# Substitutions in a minibinder against a Drosophila PWWP domain

The target was the PWWP domain of the bromodomain-containing protein homolog from Drosophila melanogaster.

Target sequence: PLQLVWAKCRGYPWYPALILDPKTPKGFVYNGVPLPAPPTDVLALRKNCLDEIVFLVLFFDVKRTWQWLPANKL

Starting 85-residue minibinder: MDNLKLILQVMRKMPPDSEELRVTVRLVIRLVKLMSSSKVKLWIRKLRKILKEVEKAEGKGEANKKTVRRLQKKLEKVIEEVINN

Predicted structure:
């Protein structure tokens, strides 16, 4: 579900971020903020993850980076 | 602007430790630098002062919970100024 987190990418410090549902539609509004839909190329990367359970994360950096992350990085 | 609103919500829900605060101040600086406002220079000055305070506290071993919360509140105030302008 949609959840605010501090999330960790390899080589970077913990950053503020949001866990999204991969099925989140375009134009969805979270707490007054319209969210982008996950790009199809980002969704396609899920199959490359070796971790059994991963979460789709949107970072609040300048570029709004998308990443699949396991629970221990949240 | 939307990122700043969400960052504020993250900090309020899960108060940062000193590292998270330092990183967040640096992130806010980068976001504010991209804005087209006559106040950008003022906001950057305030944010850089907060960053120096975080780094100074960390260097002295004084980045305790009370100090970090005080600096967090200073950061939140600047973010609110940016959002409300």
């Amino acid at each position: 579900p949609l959840q605010l987190v501090w999330a960790k990418c390899r080589g970077y410090p913990w950053y503020p971020a949001l866990i999204l549902d991969p099925k989140t539609p375009k134009g969805f509004v979270y707490n007054g903020v319209p969210l982008p839909a996950p790009p199809t190329d980002v969704l396609a990367l899920r199959k490359n993850c070796l971790d059994e359970i991963v979460f789709l994360v949107l970072f609040f950096d300048v570029k709004r980076t998308w990443q699949w992350l396991p629970a221990n990085k949240l | 602007m939307d990122n700043l609103k969400l960052i504020l919500q993250v900090m309020r829900k899960m108060p940062p430790d000193s590292e998270e605060l330092r990183v967040t101040v640096r992130l806010v600086i980068r976001l504010v630098k991209l804005m087209s406002s006559s106040k950008v220079k003022l906001w950057i000055r305030k944010l850089r002062k907060i960053l120096k305070e975080v780094e100074k506290a960390e260097g002295k071993g004084e980045a305790n919970k009370k100090t970090v919360r005080r600096l967090q509140k200073k950061l939140e105030k600047v973010i609110e100024e940016v959002i409300n302008n």

All structures and effects on binding were computed predictions, not measurements.

## V23I

Val23, in the binder's second helix, rested against target Pro13 and Tyr15, and isoleucine enlarged it by one carbon. Predicted binding was far weaker, so the starting design remained the parent. The variant could not be placed reliably on the target. One possible reason is that the space beside these rings had little room for extra bulk.

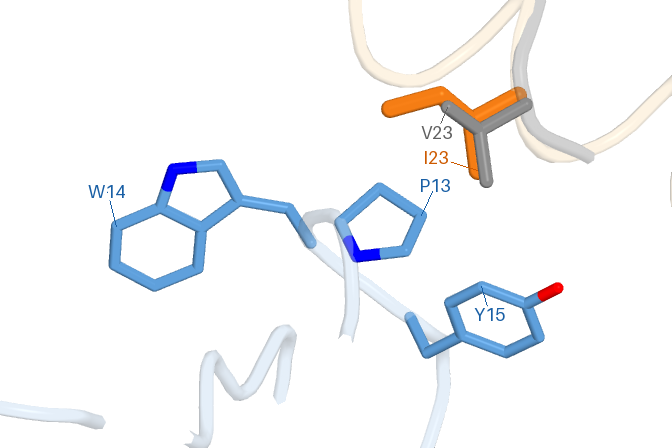
V23I beside target Pro13, Trp14 and Tyr15, with the old side chain in gray, the new one in orange and target residues in blue. Only one of the repeated predictions is pictured each time, with dashes for its possible hydrogen bonds; the description keeps to bonds found in a majority of the models.

## N3D/V68L

Asn3, in the binder's first helix, hydrogen-bonded to the backbone of target Phe60 and Asp61 and to Arg64, while also lying against Phe60 and Arg64. Binder Val68, in the fourth helix, had no consistent contact with the target. The pair underperformed badly in silico and was dropped, leaving no dependable structure to inspect. Aspartate lacks the hydrogen-bond donor of asparagine and would bring a negative charge near target Asp61. That made N3D the likelier cause, although an effect of V68L on the fold could not be excluded.

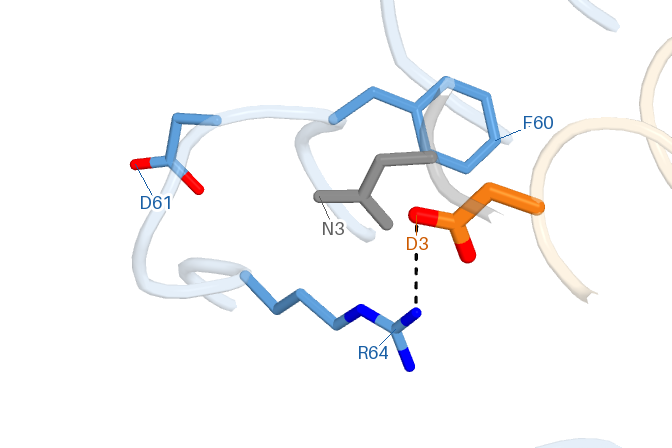
N3D with target Phe60, Asp61 and Arg64.

## L27E

Glutamate replaced Leu27, a second-helix residue that touched target Tyr15, Pro16 and Asp61. The substitution was predicted to improve binding, and this variant became the parent. Glu27 stayed against Tyr15 and Asp61, gave up Pro16 and formed a hydrogen bond to the backbone of target Val62. A carboxylate can accept a bond from a backbone NH, which leucine's side chain cannot, and this probably outweighed the cost of sitting near the acidic Asp61.

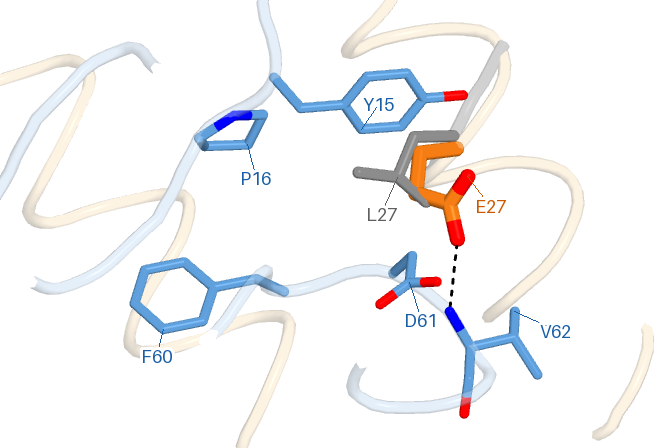
L27E among target Tyr15, Pro16, Phe60, Asp61 and Val62.

## E20K

Binder Glu20, early in the second helix, lay against target Trp6 and Trp14, and lysine reversed its charge. This variant fell far short of the parent in predicted binding and was set aside. Its position on the target was uncertain, and the old contacts did not explain the loss, since lysine often sits well against tryptophan. The acid may have helped to stabilize the start of its own helix.

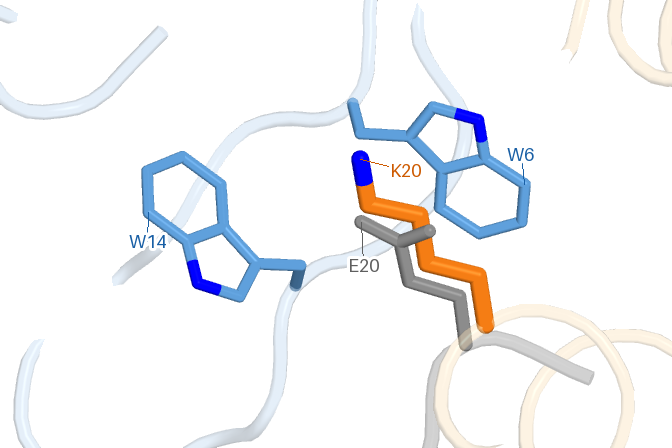
E20K next to target Trp6 and Trp14.

## E19Y

The neighboring binder residue, Glu19, touched target Pro13 and was changed to tyrosine. The change was predicted to impair binding severely, and glutamate stayed. No well-defined complex emerged. Aromatic rings often stack favorably on proline, but here the ring may have been too bulky, or the lost negative charge may have mattered.

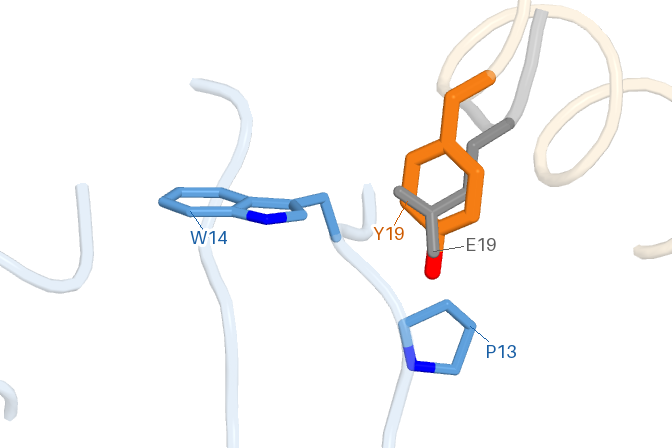
E19Y near target Pro13 and Trp14.

## V10Y

Val10, in the binder's first helix, sat among target Leu4, Trp6, Pro16 and Phe60. With tyrosine in its place, computed binding was much weaker, and the substitution was rejected. The prediction settled on no trustworthy arrangement of the chains. Valine appeared to fill a compact hydrophobic hollow, where a large ring with a polar tip would probably push the surfaces apart.

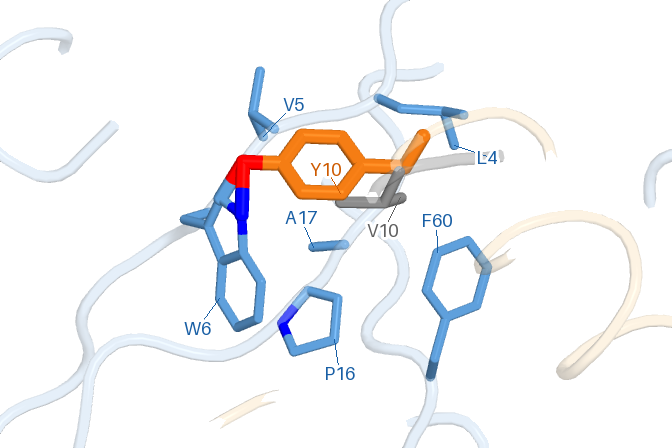
V10Y among target Leu4, Val5, Trp6, Pro16, Ala17 and Phe60.

## P16L

The binder's own Pro16, in the loop between its first two helices, leaned on target Trp6 and was replaced by leucine. The variant greatly underperformed the parent in silico and was discarded. Its binding geometry was unresolved. Because leucine is also hydrophobic, the loss suggested that proline contributed through its ring shape or by holding the loop in place.

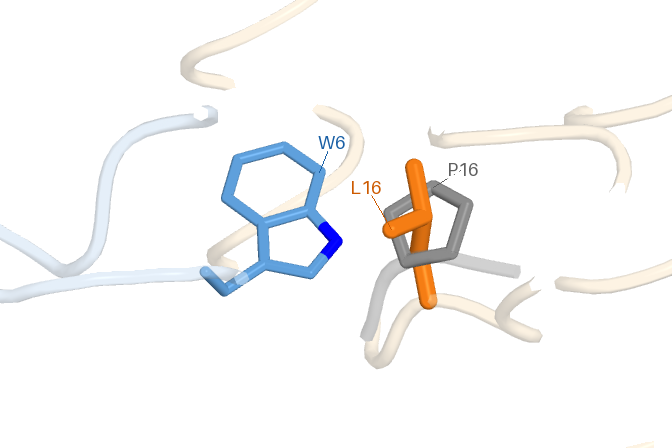
Binder P16L beside target Trp6.

## I7V

Ile7, in the binder's first helix, contacted target Phe60, and valine shortened it by one carbon. Predicted binding dropped sharply, so isoleucine was retained. Although no reliable complex was available to confirm it, valine may have been too short to cover the Phe60 ring.

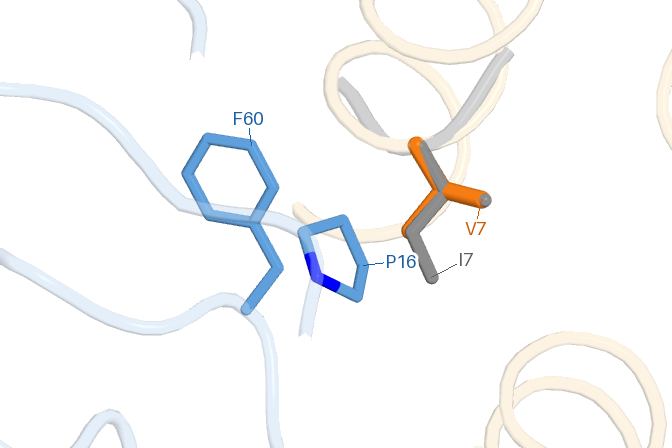
I7V with target Pro16 and Phe60.

## E27V

Valine replaced binder Glu27, which lay against target Tyr15 and Asp61 and bonded to the Val62 backbone. The result was far weaker predicted binding, and the parent was unchanged. The new contacts could not be determined. Valine has neither the reach nor the acceptor atoms for that hydrogen bond, and its branching next to the backbone also suits a helix poorly, so both may have contributed.

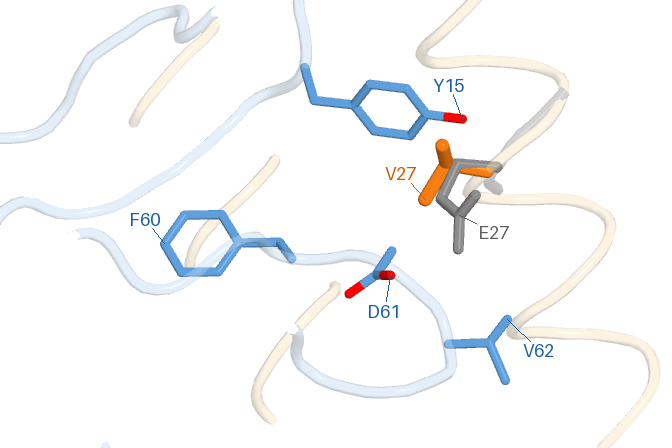
E27V with target Tyr15, Phe60, Asp61 and Val62.

## D2G/M14H

Binder Asp2, at the start of the first helix, touched target Val33. Met14, in the following loop, lay across target Leu4, Val5 and Trp6 and bonded to Trp6 through its own backbone. Together the substitutions outperformed the parent in silico, and both were carried forward.

His14 kept the backbone bond and the packing with Trp6, and added a hydrogen bond to the backbone of target Leu4. Gly2 only grazed target Val33 and Arg64. Satisfying a backbone group on the target's strand was a plausible source of the gain, but neither substitution was tested alone.

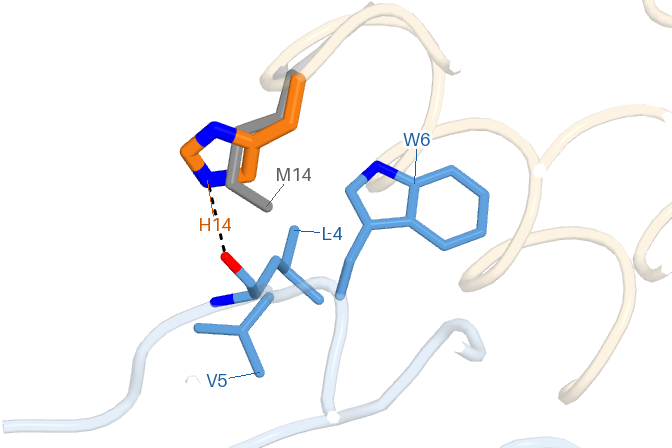
M14H alongside target Leu4, Val5 and Trp6.

## I7M

In this parent, binder Ile7 contacted target Pro16 as well as Phe60. Exchanging it for methionine was predicted to impair binding, and the variant was not kept. Met7 reached the same residues, so the contacts gave no explanation. A more flexible side chain may have cost more to hold in place in this setting.

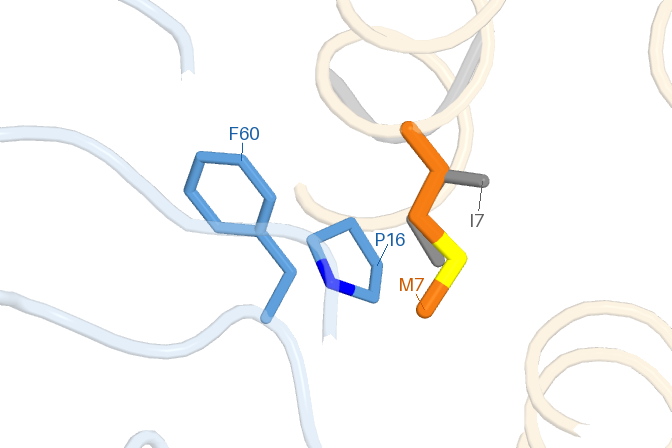
I7M beside target Pro16 and Phe60.

## G2D/E27I

This variant restored aspartate at binder Gly2, which brushed target Val33 and Arg64. It also put isoleucine in place of Glu27, which by now hydrogen-bonded to target Tyr15 as well as the Val62 backbone, and touched Asp61. Modelled binding was weaker, and the parent stood.

Asp2 again touched Val33, while Ile27 met target Tyr15, Pro16 and Asp61 without the hydrogen bonds. Binder Arg30 gained a salt bridge to Asp61, but binder Asn3 lost its bond to the target Phe60 backbone and its hold on Arg64. The paired changes could not be separated, though the result agreed with leucine and valine in suggesting that hydrophobic contact at position 27 did not replace glutamate's bonding.

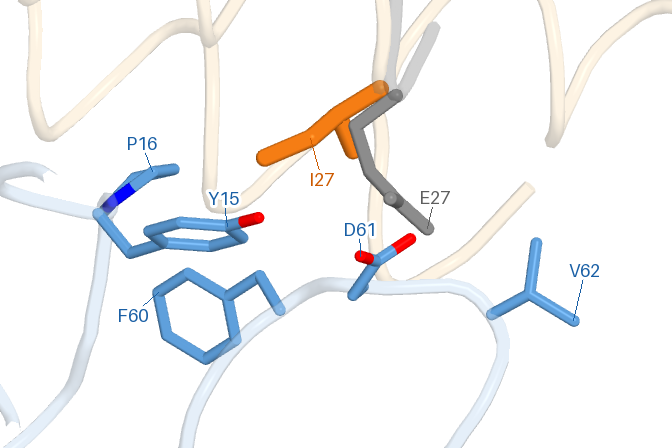
E27I among target Tyr15, Pro16, Phe60, Asp61 and Val62.

## Q9M

Gln9, in the binder's first helix, hydrogen-bonded to target Asn31. Substituting methionine left predicted binding about the same, and the parent kept glutamine. Met9 lay against target Leu4 and Asn31, and binder Lys5 picked up a hydrogen bond to the Asn31 backbone. These gains seemed to roughly balance the lost glutamine bond.

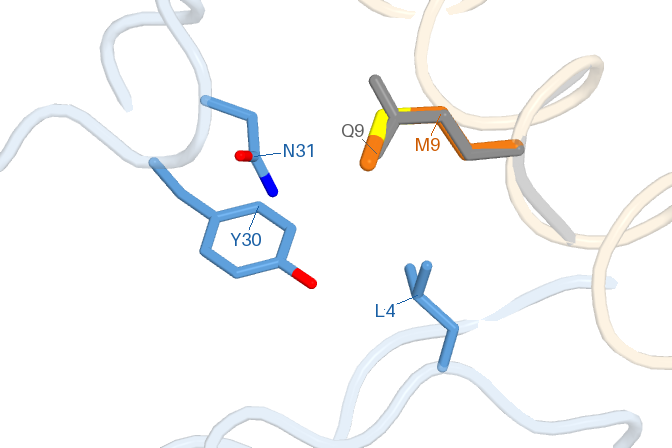
Q9M with target Leu4, Tyr30 and Asn31.

## L31N

Binder Leu31, in the second helix, rested on target Val62 and was changed to asparagine. Predicted binding was slightly stronger, making this the new parent. The new side chain hardly reached Val62. Elsewhere, binder Arg30 gained a hydrogen bond to target Tyr15, and binder Glu19 lost contact with target Pro13. The leucine contact appeared dispensable, and the small benefit may have come from a shift in how the helix sat.

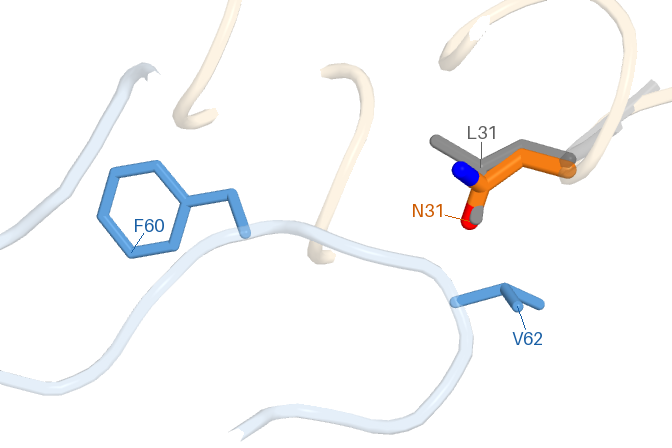
Binder L31N near target Phe60 and Val62.

## M1S/I7M

Serine replaced the binder's Met1, which made no lasting target contact, and methionine again replaced Ile7 against target Pro16 and Phe60. The combination narrowly outperformed the parent in silico and was adopted. Ser1 also lacked a stable contact, Met7 kept the same partners, and binder Glu19 regained target Pro13.

I7M alone had weakened predicted binding in an earlier parent. The difference could have come from M1S or from the L31N background, and the contacts did not settle which. Methionine at position 7 was therefore acceptable here without being shown to be preferable.

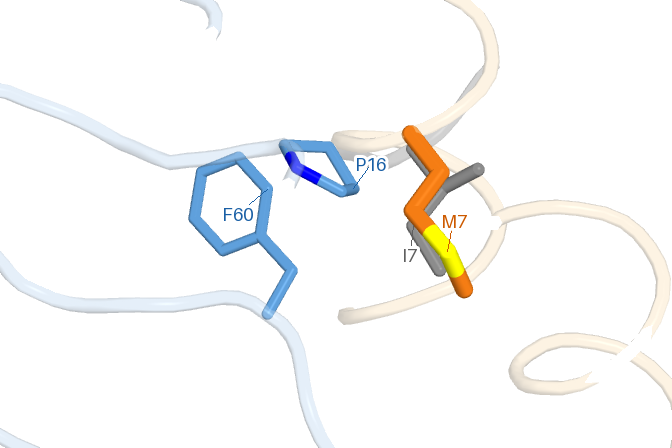
I7M, made together with M1S, beside target Pro16 and Phe60.

## Q9M on the M1S/I7M parent

Binder Gln9 still hydrogen-bonded to target Asn31, and also lay against it, when methionine was substituted again. The change was predicted to improve binding slightly and was kept. Met9 touched target Leu4, Tyr30 and Asn31, and binder Lys5 again bonded to the Asn31 backbone. The Tyr30 contact had been absent from the earlier Q9M variant. Methionine sits well against aromatic rings, so this may have tipped an even trade into a small gain.

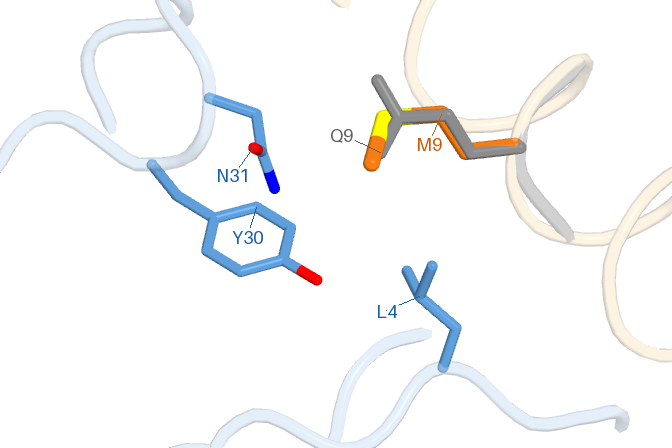
Q9M in the M1S/I7M background, with target Leu4, Tyr30 and Asn31.

## M1S/D2G/I7M/Q9M/M14H/L27E/L31N

That last variant was the best overall. Its predicted binding was far stronger than that of the starting design, and its interface was modelled with confidence.

Final sequence: SGNLKLMLMVMRKHPPDSEELRVTVREVIRNVKLMSSSKVKLWIRKLRKILKEVEKAEGKGEANKKTVRRLQKKLEKVIEEVINN

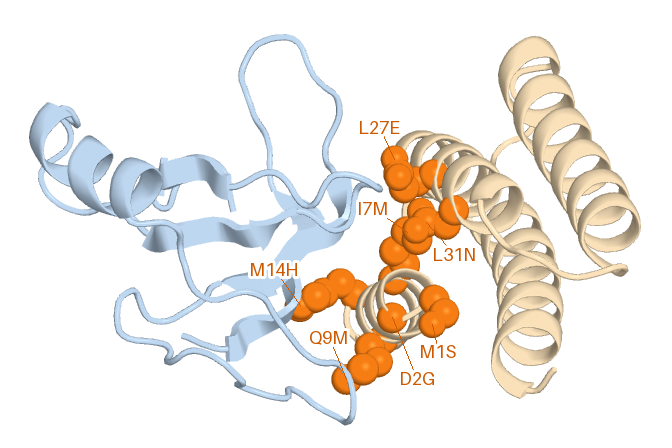
The whole final complex, with the target in pale blue, the binder in pale orange and side chains that differ from the start as orange spheres.

## What the predictions favored for this target

The predictions favored closely fitted hydrophobic side chains along the binder's first helix. Compact Val10 sat among target Leu4, Trp6, Pro16 and Phe60, while binder Leu6, never varied, covered target Tyr30, Val33 and Phe60. Position 7 suited isoleucine or, depending on context, methionine, and Met9 offered at most a small gain.

Around this core, they favored polar side chains that reached the target's backbone: binder Asn3 to Phe60 and Asp61, His14 to Leu4, and Glu27 to Val62. The evidence was clearest for Glu27, since the other two positions changed only in paired substitutions. They also favored keeping binder Pro16, Glu19, Glu20 and Val23 against the surface formed by target Trp6, Pro13, Trp14 and Tyr15. Binder position 31 did not need to be hydrophobic.

The changes to avoid, on these predictions, were added bulk at binder positions 10, 19 and 23, a shorter side chain at 7, leucine at 16, lysine at 20, a hydrophobic residue at 27 and probably aspartate at 3.